# A nanobody against a Roadblock/LAMTOR2 domain

A phenylalanine lay at the centre of the site, offering a binder both its aromatic ring and the backbone of its strand. It belonged to the target, a Roadblock/LAMTOR2 domain-containing protein from Pseudomonadota, and was flanked by glutamates. All structures and binding outcomes described here were computed, and none was measured in an experiment.

Target sequence: MSRSSELLKLPGAVAAGLFSRKGFLEEFEGPFPASEAAGLAGLCSAITLTMEMQGLLLERLTGEPGWAGCYGWAAWGPGSAIVAVDDSMCIVQTPATSFDEVFSAMRTAAGVEVSETE

Starting nanobody (VHH): QWQLVESGGGLVQAGGSLRLSCTASGRTSGDYGDGWYRQTAGNEREWVAFISSTGNPIYADSVKGRFTISRDNAKNTVYLQMNSLKPEDTAVYYCARSDVRVKGGRFYDYWGQGTPVTVSS

Predicted starting complex, target first:
């Protein structure tokens, strides 16, 4: 059973995948062609790296521990959003979904599959 | 690796029903998801429905409540039950199967040749 298939159980989820820090797609389920899903992995990894850099700066500026870790991010448009946590991404339809619920579920799933064998 | 063959298309009056089938042959192992897409002349292929490797269905907004995707693993067949058909559902319908995990850094989709559906008013 894949991590992507578990993420698809989230309310409003239409696609889910795993990506490496180097931008390679490792898993994907959803209604996108493989070439577009691969491009999405590259974009997700780049954004996550940028957020990590921002986190390092914020930790120094505020003194709050925990900013230096990669939390997660979301980007949204008129009817859908992409949410990323650690090495996973999920595309959701925004009218049906709470971002807090999506982040919480993705953080739990990432913690449950800590091993590199998944 | 997989070869997909669609069937069940045809001509139907508005308000009618059709059931499309997609039978996969070749490879017998691995985790995969299946989807249905449709295309009209001069337009890009549009996603219709998807069924995950664990059997969770997902639908495009334009077909929710009217179409149902299902899979019979014993027959290696994916179905699209289309009810309450409208003239705007007229298209060539394609099934597709995708691996869940990428092997060797490459990600592949497997497509059928399509089955035409015409909904007359």
């Amino acid at each position: 059973m894949s991590r992507s298939s578990e993420l698809l159980k989230l309310p409003g989820a239409v696609a889910a995948g795993l990506f490496s820090r180097k931008g390679f797609l490792e898993e994907f389920e959803g209604p996108f062609p493989a070439s577009e899903a691969a491009g999405l992995a590259g974009l997700c990894s780049a954004i996550t790296l940028t957020m990590e850099m921002q986190g390092l700066l914020l930790e120094r500026l505020t003194g709050e521990p925990g900013w230096a870790g990669c939390y997660g991010w979301a980007a949204w448009g008129p009817g859908s959003a992409i949410v990323a946590v650690d090495d996973s991404m999920c595309i959701v339809q925004t009218p049906a979904t709470s971002f807090d619920e999506v982040f919480s579920a993705m953080r739990t799933a990432a913690g449950v599959e800590v091993s590199e064998t998944e | 690796q997989w070869q997909l063959v669609e069937s069940g298309g045809g001509l139907v009056q508005a308000g009618g029903s059709l059931r499309l089938s997609c039978t996969a042959s070749g490879r017998t192992s691995g985790d995969y998801g299946d989807g249905w897409y449709r295309q009209t002349a001069g337009n890009e292929r549009e996603w219709v429905a998807f069924i995950s490797s664990t059997g969770n269905p997902i639908y495009a907004d334009s077909v929710k409540g009217r179409f149902t995707i299902s899979r019979d693993n014993a027959k290696n067949t994916v179905y699209l039950q289309m009810n309450s058909l409208k003239p705007e559902d007229t298209a060539v319908y394609y099934c597709a199967r995708s691996d869940v995990r990428v092997k060797g850094g490459r990600f592949y989709d497997y497509w059928g040749q399509g089955t035409p559906v015409t909904v007359s008013s």

Residues are numbered sequentially along each chain, not by an antibody scheme. In the starting design, the binder's CDR3 loop made backbone hydrogen bonds with target Glu26 and that phenylalanine, Phe28. CDR2 met target Glu29, Gly30 and the N-terminal helix, while framework residues Tyr37 and Trp47 rested against target Pro31. Every mutation was made in the binder, and each mutant was compared with the template, meaning the best design up to that point.

## CDR3 and CDR2 along the target strand

With phenylalanine 107 changed to leucine, predicted affinity came out ahead of the starting design, and the mutant became the template. Both side chains reached from CDR3 to target Leu25, Phe28 and Ala34. Leucine may have fitted this hydrophobic patch more comfortably than a rigid ring, although the unchanged partners left the reason open.

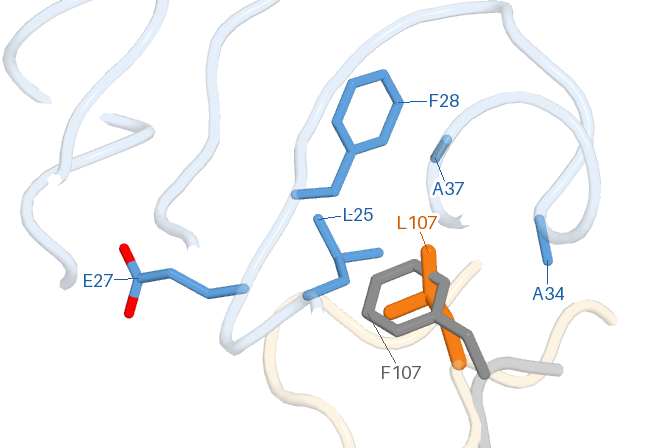
Phenylalanine 107 to leucine beside target Leu25, Phe28 and Ala34, with the old side chain gray, the new one orange and target residues blue. Dashes in these pictures mark polar contacts in a single prediction; the discussion ignores those that don't recur across predictions.

The next mutant combined aspartate 31 to proline, threonine 54 to alanine, asparagine 56 to threonine and valine 102 to alanine. Modelled binding moved upward, and all four mutations were carried forward. In CDR1, position 31 lost a marginal contact with target Met1. In CDR2, position 54 went from packing against target Met1 and Ser5 to grazing Ser5 and Lys9, and position 56 traded a hydrogen bond to the target's Leu8 backbone for light contact with Leu8 and Lys9. In CDR3, Ala102 kept valine's packing against target Leu25 and Glu26 and its backbone bond to Glu26. These contacts did not explain the gain, and no single mutation could be credited.

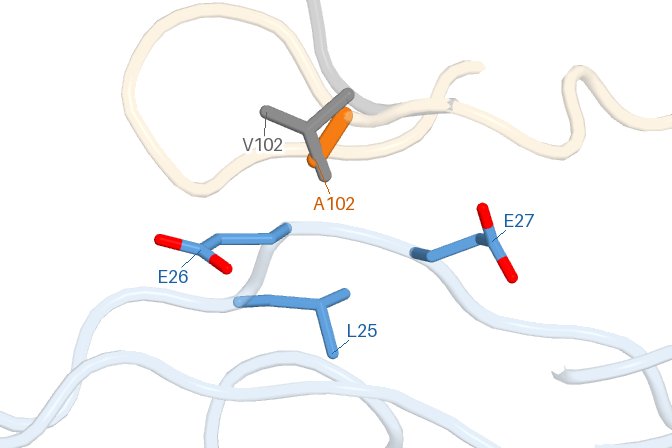
Valine 102 to alanine, with target Leu25, Glu26 and Glu27.

Valine 100 to lysine was predicted to weaken binding, so valine stayed. This CDR3 position still lay against target Glu27 and Glu29 and paired with the Phe28 backbone. Lysine added a salt bridge to target Glu29 and hydrogen bonds to Ser2 and Ser5. Elsewhere, binder Ser53 gained a hydrogen bond to target Ser5, but binder Ile58 lost its packing against target Leu8. The new polar contacts perhaps failed to repay that loss and the cost of stripping water from a charge.

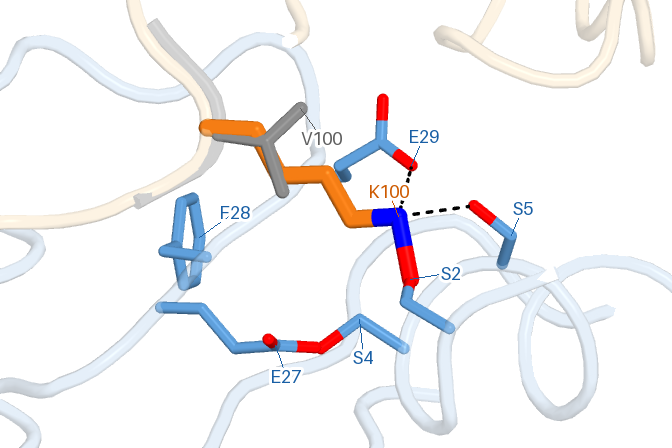
Valine 100 to lysine, with target Ser2, Ser5, Glu27, Phe28 and Glu29.

The tyrosine 108 to leucine mutant was computed to bind about as strongly as the template and was not adopted. This CDR3 tyrosine had only brushed target Ala34, and leucine made no lasting contact, so there was apparently little to lose.

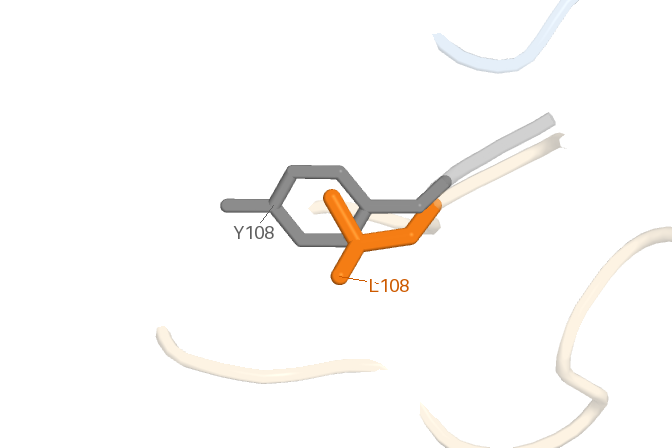
Tyrosine 108 to leucine, with no target residue near enough to draw.

Arginine 101 to glycine gave a looser predicted binder, and arginine was retained. Either residue only skimmed target Glu26 and Glu27, but with glycine, its CDR3 neighbour Ala102 lost its packing against target Leu25. Glycine allows a backbone more freedom, which may have unsettled this stretch of the loop.

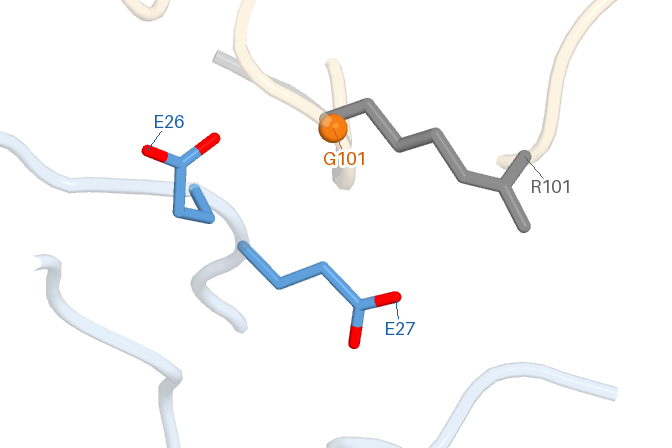
Arginine 101 to glycine, beside target Glu26 and Glu27.

Tyrosine 108 to isoleucine did essentially nothing to modelled binding, and the template stood. Like leucine, isoleucine gave up the faint contact with target Ala34, again suggesting that this side chain contributed little to the interface.

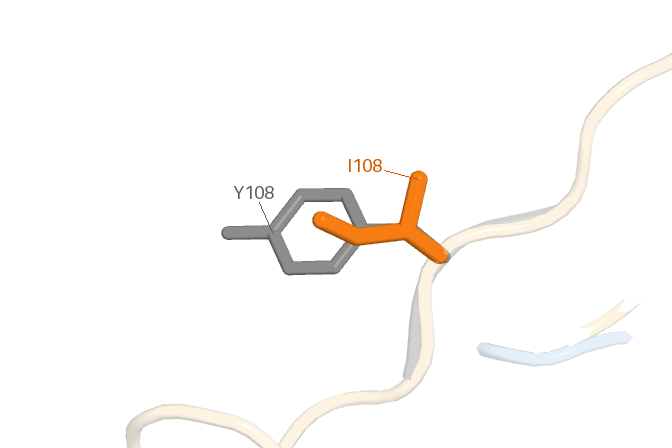
Tyrosine 108 to isoleucine, with no target residue within drawing distance.

## The acidic strand and the N-terminal helix

With phenylalanine 50 changed to glutamine, predicted affinity came out behind the template, which was kept. The CDR2 ring had covered target Glu29 and Gly30, whereas glutamine covered only Gly30. Binder Tyr37 and Asp109 gained packing against target Pro33, as did binder Arg101 against target Glu27, but binder Ala102 and Leu107 lost theirs against target Leu25 and Phe28, respectively. Glycine leaves its backbone exposed, and a flat ring lying there plausibly helped seat the whole binder.

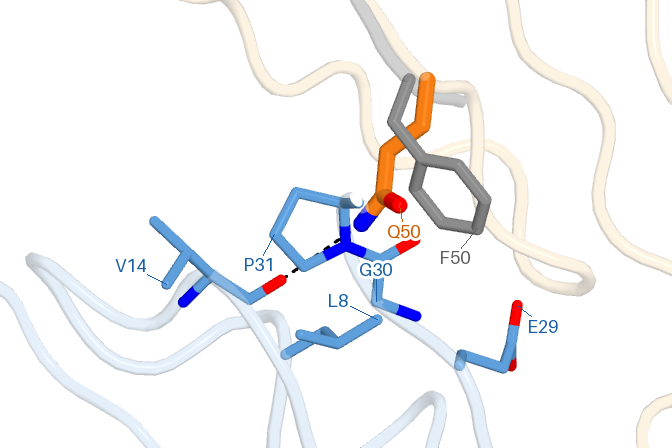
Phenylalanine 50 to glutamine, with target Glu29, Gly30 and Pro31.

After arginine 101 to lysine, computed binding moved neither up nor down, and arginine remained. Where arginine had made only glancing contact, lysine lay against target Glu27 and formed a salt bridge with it. Water competes for charged groups at a protein surface, which may be why the pairing brought no clear benefit.

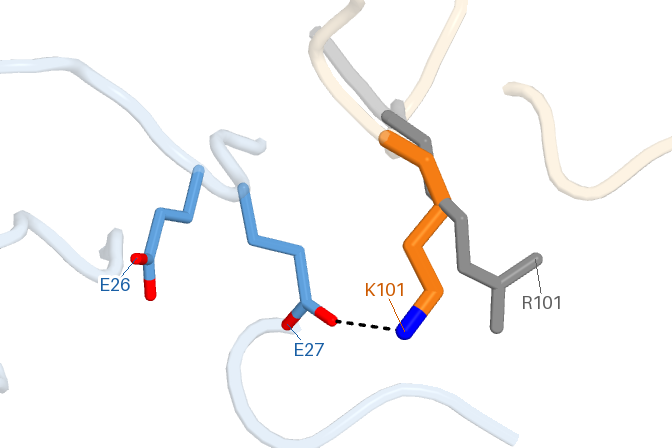
Arginine 101 to lysine, beside target Glu26 and Glu27.

Threonine 56 to glutamate was predicted to weaken binding and was dropped. Threonine had lightly touched target Leu8 and Lys9 in the helix. Glutamate packed against that lysine but formed no salt bridge, so it may have paid for bringing a charge to the interface without a compensating bond.

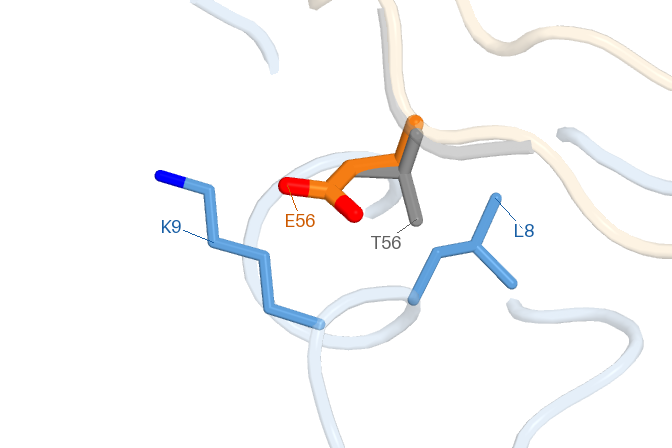
Threonine 56 to glutamate, with target Leu8 and Lys9.

The phenylalanine 50 to tyrosine mutant was modelled as binding about as strongly as the template, so phenylalanine stayed. Tyrosine preserved the packing against target Glu29 and Gly30, extended it to Pro31, and hydrogen-bonded to Glu29 and the Gly30 backbone. Taken with the glutamine result, this suggested that the ring mattered more than added polar groups.

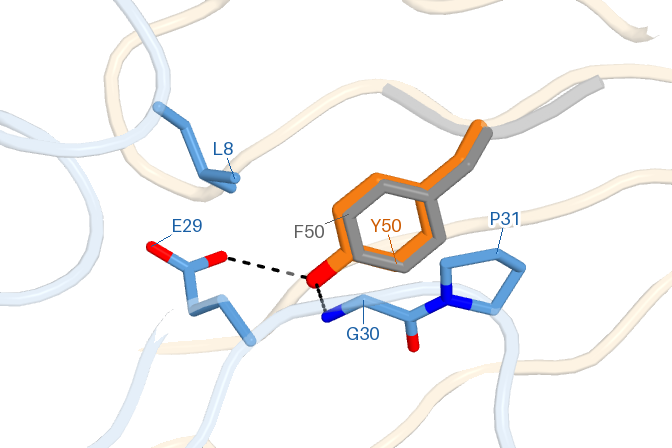
Phenylalanine 50 to tyrosine, with target Glu29, Gly30 and Pro31.

Alanine 102 to leucine produced a looser predicted binder and was not kept. Packing against target Leu25 and Glu26 persisted, as did the backbone bond to Glu26, and binder Arg101 even gained packing against target Glu27. The contacts did not account for the decline, though the extra bulk found no new partner.

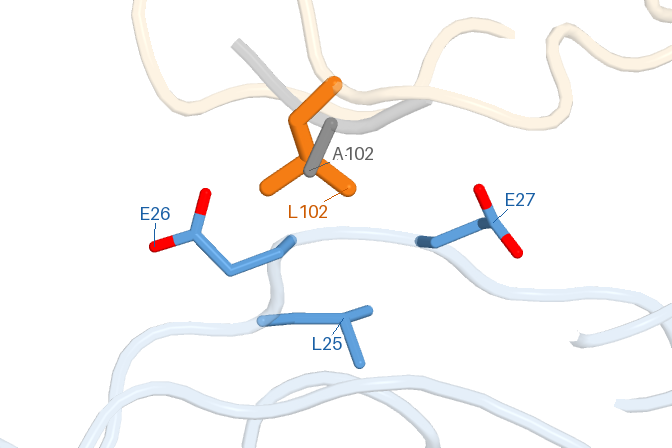
Alanine 102 to leucine, with target Leu25, Glu26 and Glu27.

## CDR1 and the surroundings of target Glu29

Tyrosine 32 to tryptophan, glycine 33 to isoleucine, serine 53 to threonine and valine 100 to isoleucine were made together. They did essentially nothing to predicted binding, and none was carried forward. In CDR1, position 32 stayed clear of the target, while Ile33 packed against target Glu29, which glycine had only grazed. Binder Thr53 kept serine's hydrogen bonds to that glutamate, packed against it and added bonds to target Ser2 and Ser5. Binder Ile100 reproduced valine's contacts, and binder Asp61 gained a hydrogen bond to target Gln93. The extra contacts were either worth little or offset by costs within the combination.

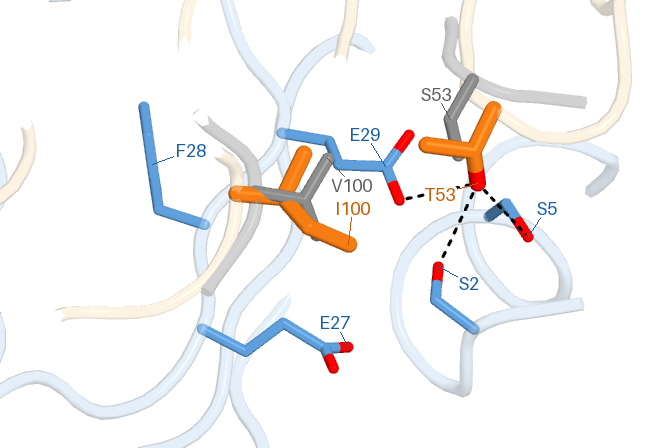
Valine 100 to isoleucine and serine 53 to threonine, with target Ser2, Ser5, Glu27, Phe28 and Glu29.

For tyrosine 32 to methionine, computed affinity came out about even, leaving the template unchanged. Neither side chain held a steady contact with the target, consistent with a position outside the interface.

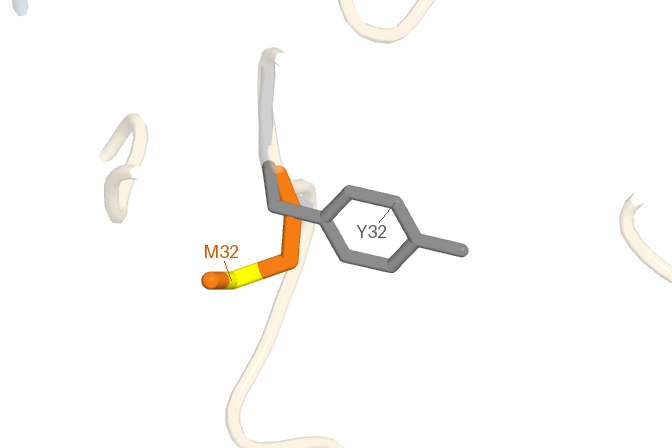
Tyrosine 32 to methionine, with no target residue close enough to show.

## Where CDR2 and CDR3 met the strand and adjoining loop

Another mutant carried phenylalanine 50 to glutamine, serine 52 to asparagine, alanine 102 to arginine and leucine 107 to glutamate. Modelled binding moved sharply downward, and the set was discarded. The binder could not be placed reliably on the target, so its new contacts were unknown. Glutamine 50 had already been unfavorable alone, and a charge at 107 would probably suit target Leu25, Phe28 and Ala34 poorly, but the loss could not be apportioned.

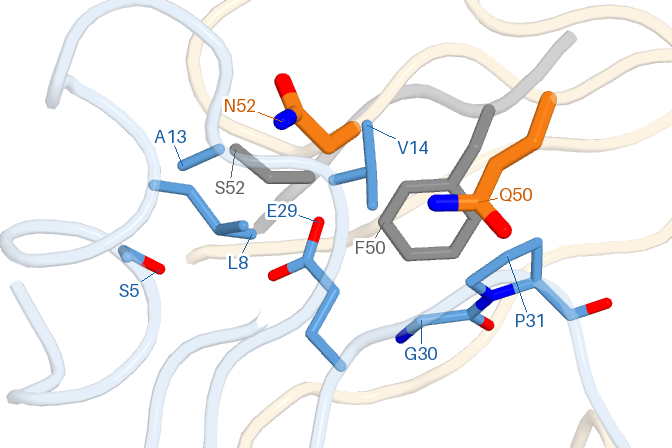
Phenylalanine 50 to glutamine and serine 52 to asparagine, with target Ser5, Leu8, Glu29 and Gly30.

Serine 52 to arginine was predicted to weaken binding greatly, so serine stayed. This small CDR2 residue had sat just within reach of target Ser5, Leu8 and Glu29. Arginine pressed against target Leu8 and hydrogen-bonded to the Ala13 backbone. Binder Trp111 gained packing against target Pro33, but binder Ile58 and Val100 lost theirs against target Leu8 and Glu27, respectively. The long side chain seemed to crowd a confined space and disturb existing contacts.

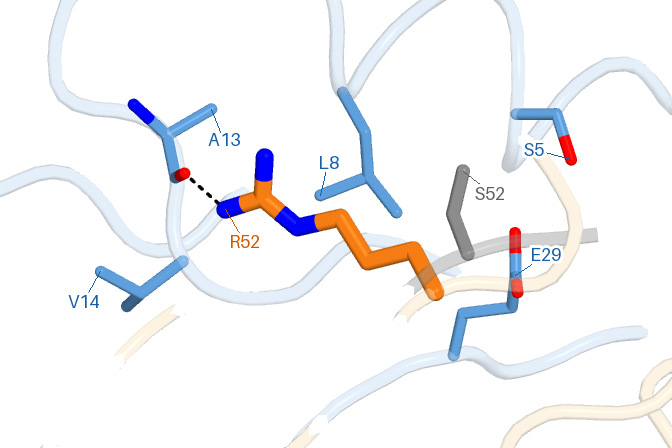
Serine 52 to arginine, with target Ser5, Leu8, Ala13 and Glu29.

A mutant combining glycine 33 to proline, phenylalanine 50 to leucine, aspartate 99 to threonine and aspartate 109 to serine was computed to bind far less strongly than the template, and was set aside. Binder Pro33 settled against target Glu29, while binder Leu50 kept only target Gly30. In CDR3, position 99 lost a slight contact with target Phe28, and position 109 lost its hydrogen bond to the target's Ala34 backbone. The binder shifted, and its Val100, Ala102 and Leu107 no longer packed against target Glu29, Leu25 and Phe28, respectively. This partly echoed the earlier removal of the ring at 50, although any of the four mutations could have contributed.

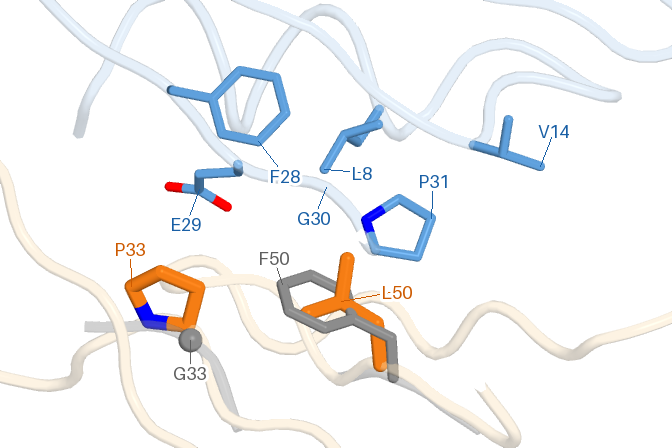
Phenylalanine 50 to leucine and glycine 33 to proline, with target Phe28, Glu29, Gly30 and Pro31.

Phenylalanine 50 to leucine, serine 53 to arginine, isoleucine 58 to valine and tyrosine 108 to phenylalanine together gave a far looser predicted binder, and the template was retained. No dependable arrangement of the complex emerged. In the template, Phe50 and Ser53 had both engaged target Glu29, and binder Ile58 had rested against target Leu8 and Val14. Altering them at once may have undone the fit of CDR2, whereas position 108 had tolerated other changes.

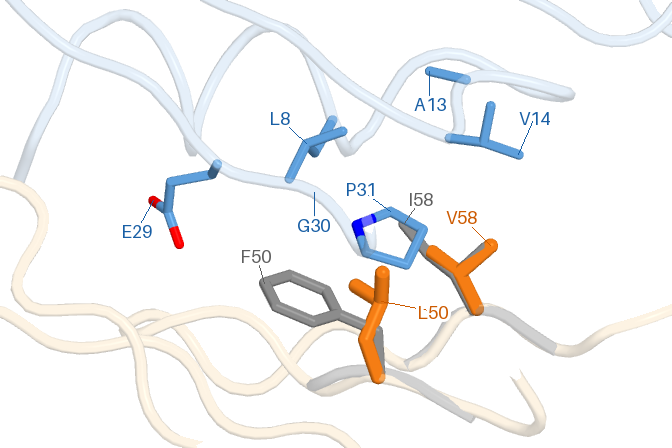
Phenylalanine 50 to leucine and isoleucine 58 to valine, laid onto the template's pose, with target Leu8, Val14, Glu29 and Gly30.

Serine 98 to arginine improved predicted binding, and the mutant became the template. Serine, at the base of CDR3, had made no sustained contact with the target. Arginine reached the loop beyond the strand and hydrogen-bonded to the backbone of target Gly30 and Phe32. Its length probably let it span a gap and present its hydrogen-bond donors to available carbonyl oxygens.

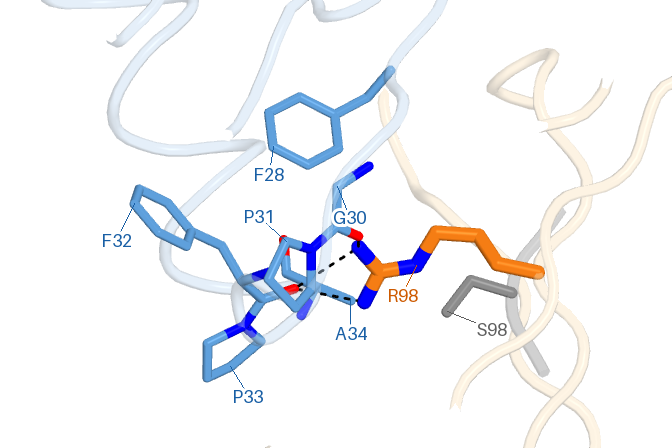
Serine 98 to arginine, with target Phe28, Gly30, Pro31 and Phe32.

## The interface as a whole

The serine 98 to arginine mutant was the best design overall, with far better predicted binding than the start. Besides Arg98, it carried Pro31, Ala54, Thr56, Ala102 and Leu107, and its interface was modelled with confidence.

Final sequence: QWQLVESGGGLVQAGGSLRLSCTASGRTSGPYGDGWYRQTAGNEREWVAFISSAGTPIYADSVKGRFTISRDNAKNTVYLQMNSLKPEDTAVYYCARRDVRAKGGRLYDYWGQGTPVTVSS

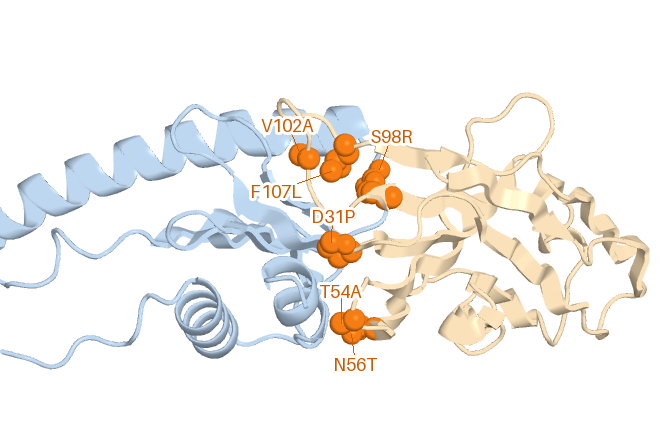
The final complex, with the target pale blue, the binder pale orange and the side chains that differ from the start as orange spheres.

The predictions favored a CDR3 that paired its backbone with target Phe28 and Glu26 through positions 100 and 102. They preferred a branched hydrophobic residue to lysine at 100, alanine to leucine at 102, and arginine or lysine to glycine between them. They also favored leucine at 107 on the patch formed by target Leu25, Phe28 and Ala34, and arginine at 98 reaching the backbone of target Gly30 and Phe32.

In CDR2, they favored an aromatic ring at 50 over target Glu29 and Gly30, and a small residue at 52. The best design also retained a small hydroxyl side chain at 53 for target Glu29, isoleucine at 58 against target Val14, and framework aromatics at 37 and 47 beside target Pro31. Binder positions 32 and 108 appeared tolerant. The changes to avoid, by these predictions, were losing the ring at 50, adding bulk at 52 or 102, and placing glutamate at 56, lysine at 100 or glycine at 101. Although the target strand was acidic, neither new salt bridge to its glutamates improved predicted binding.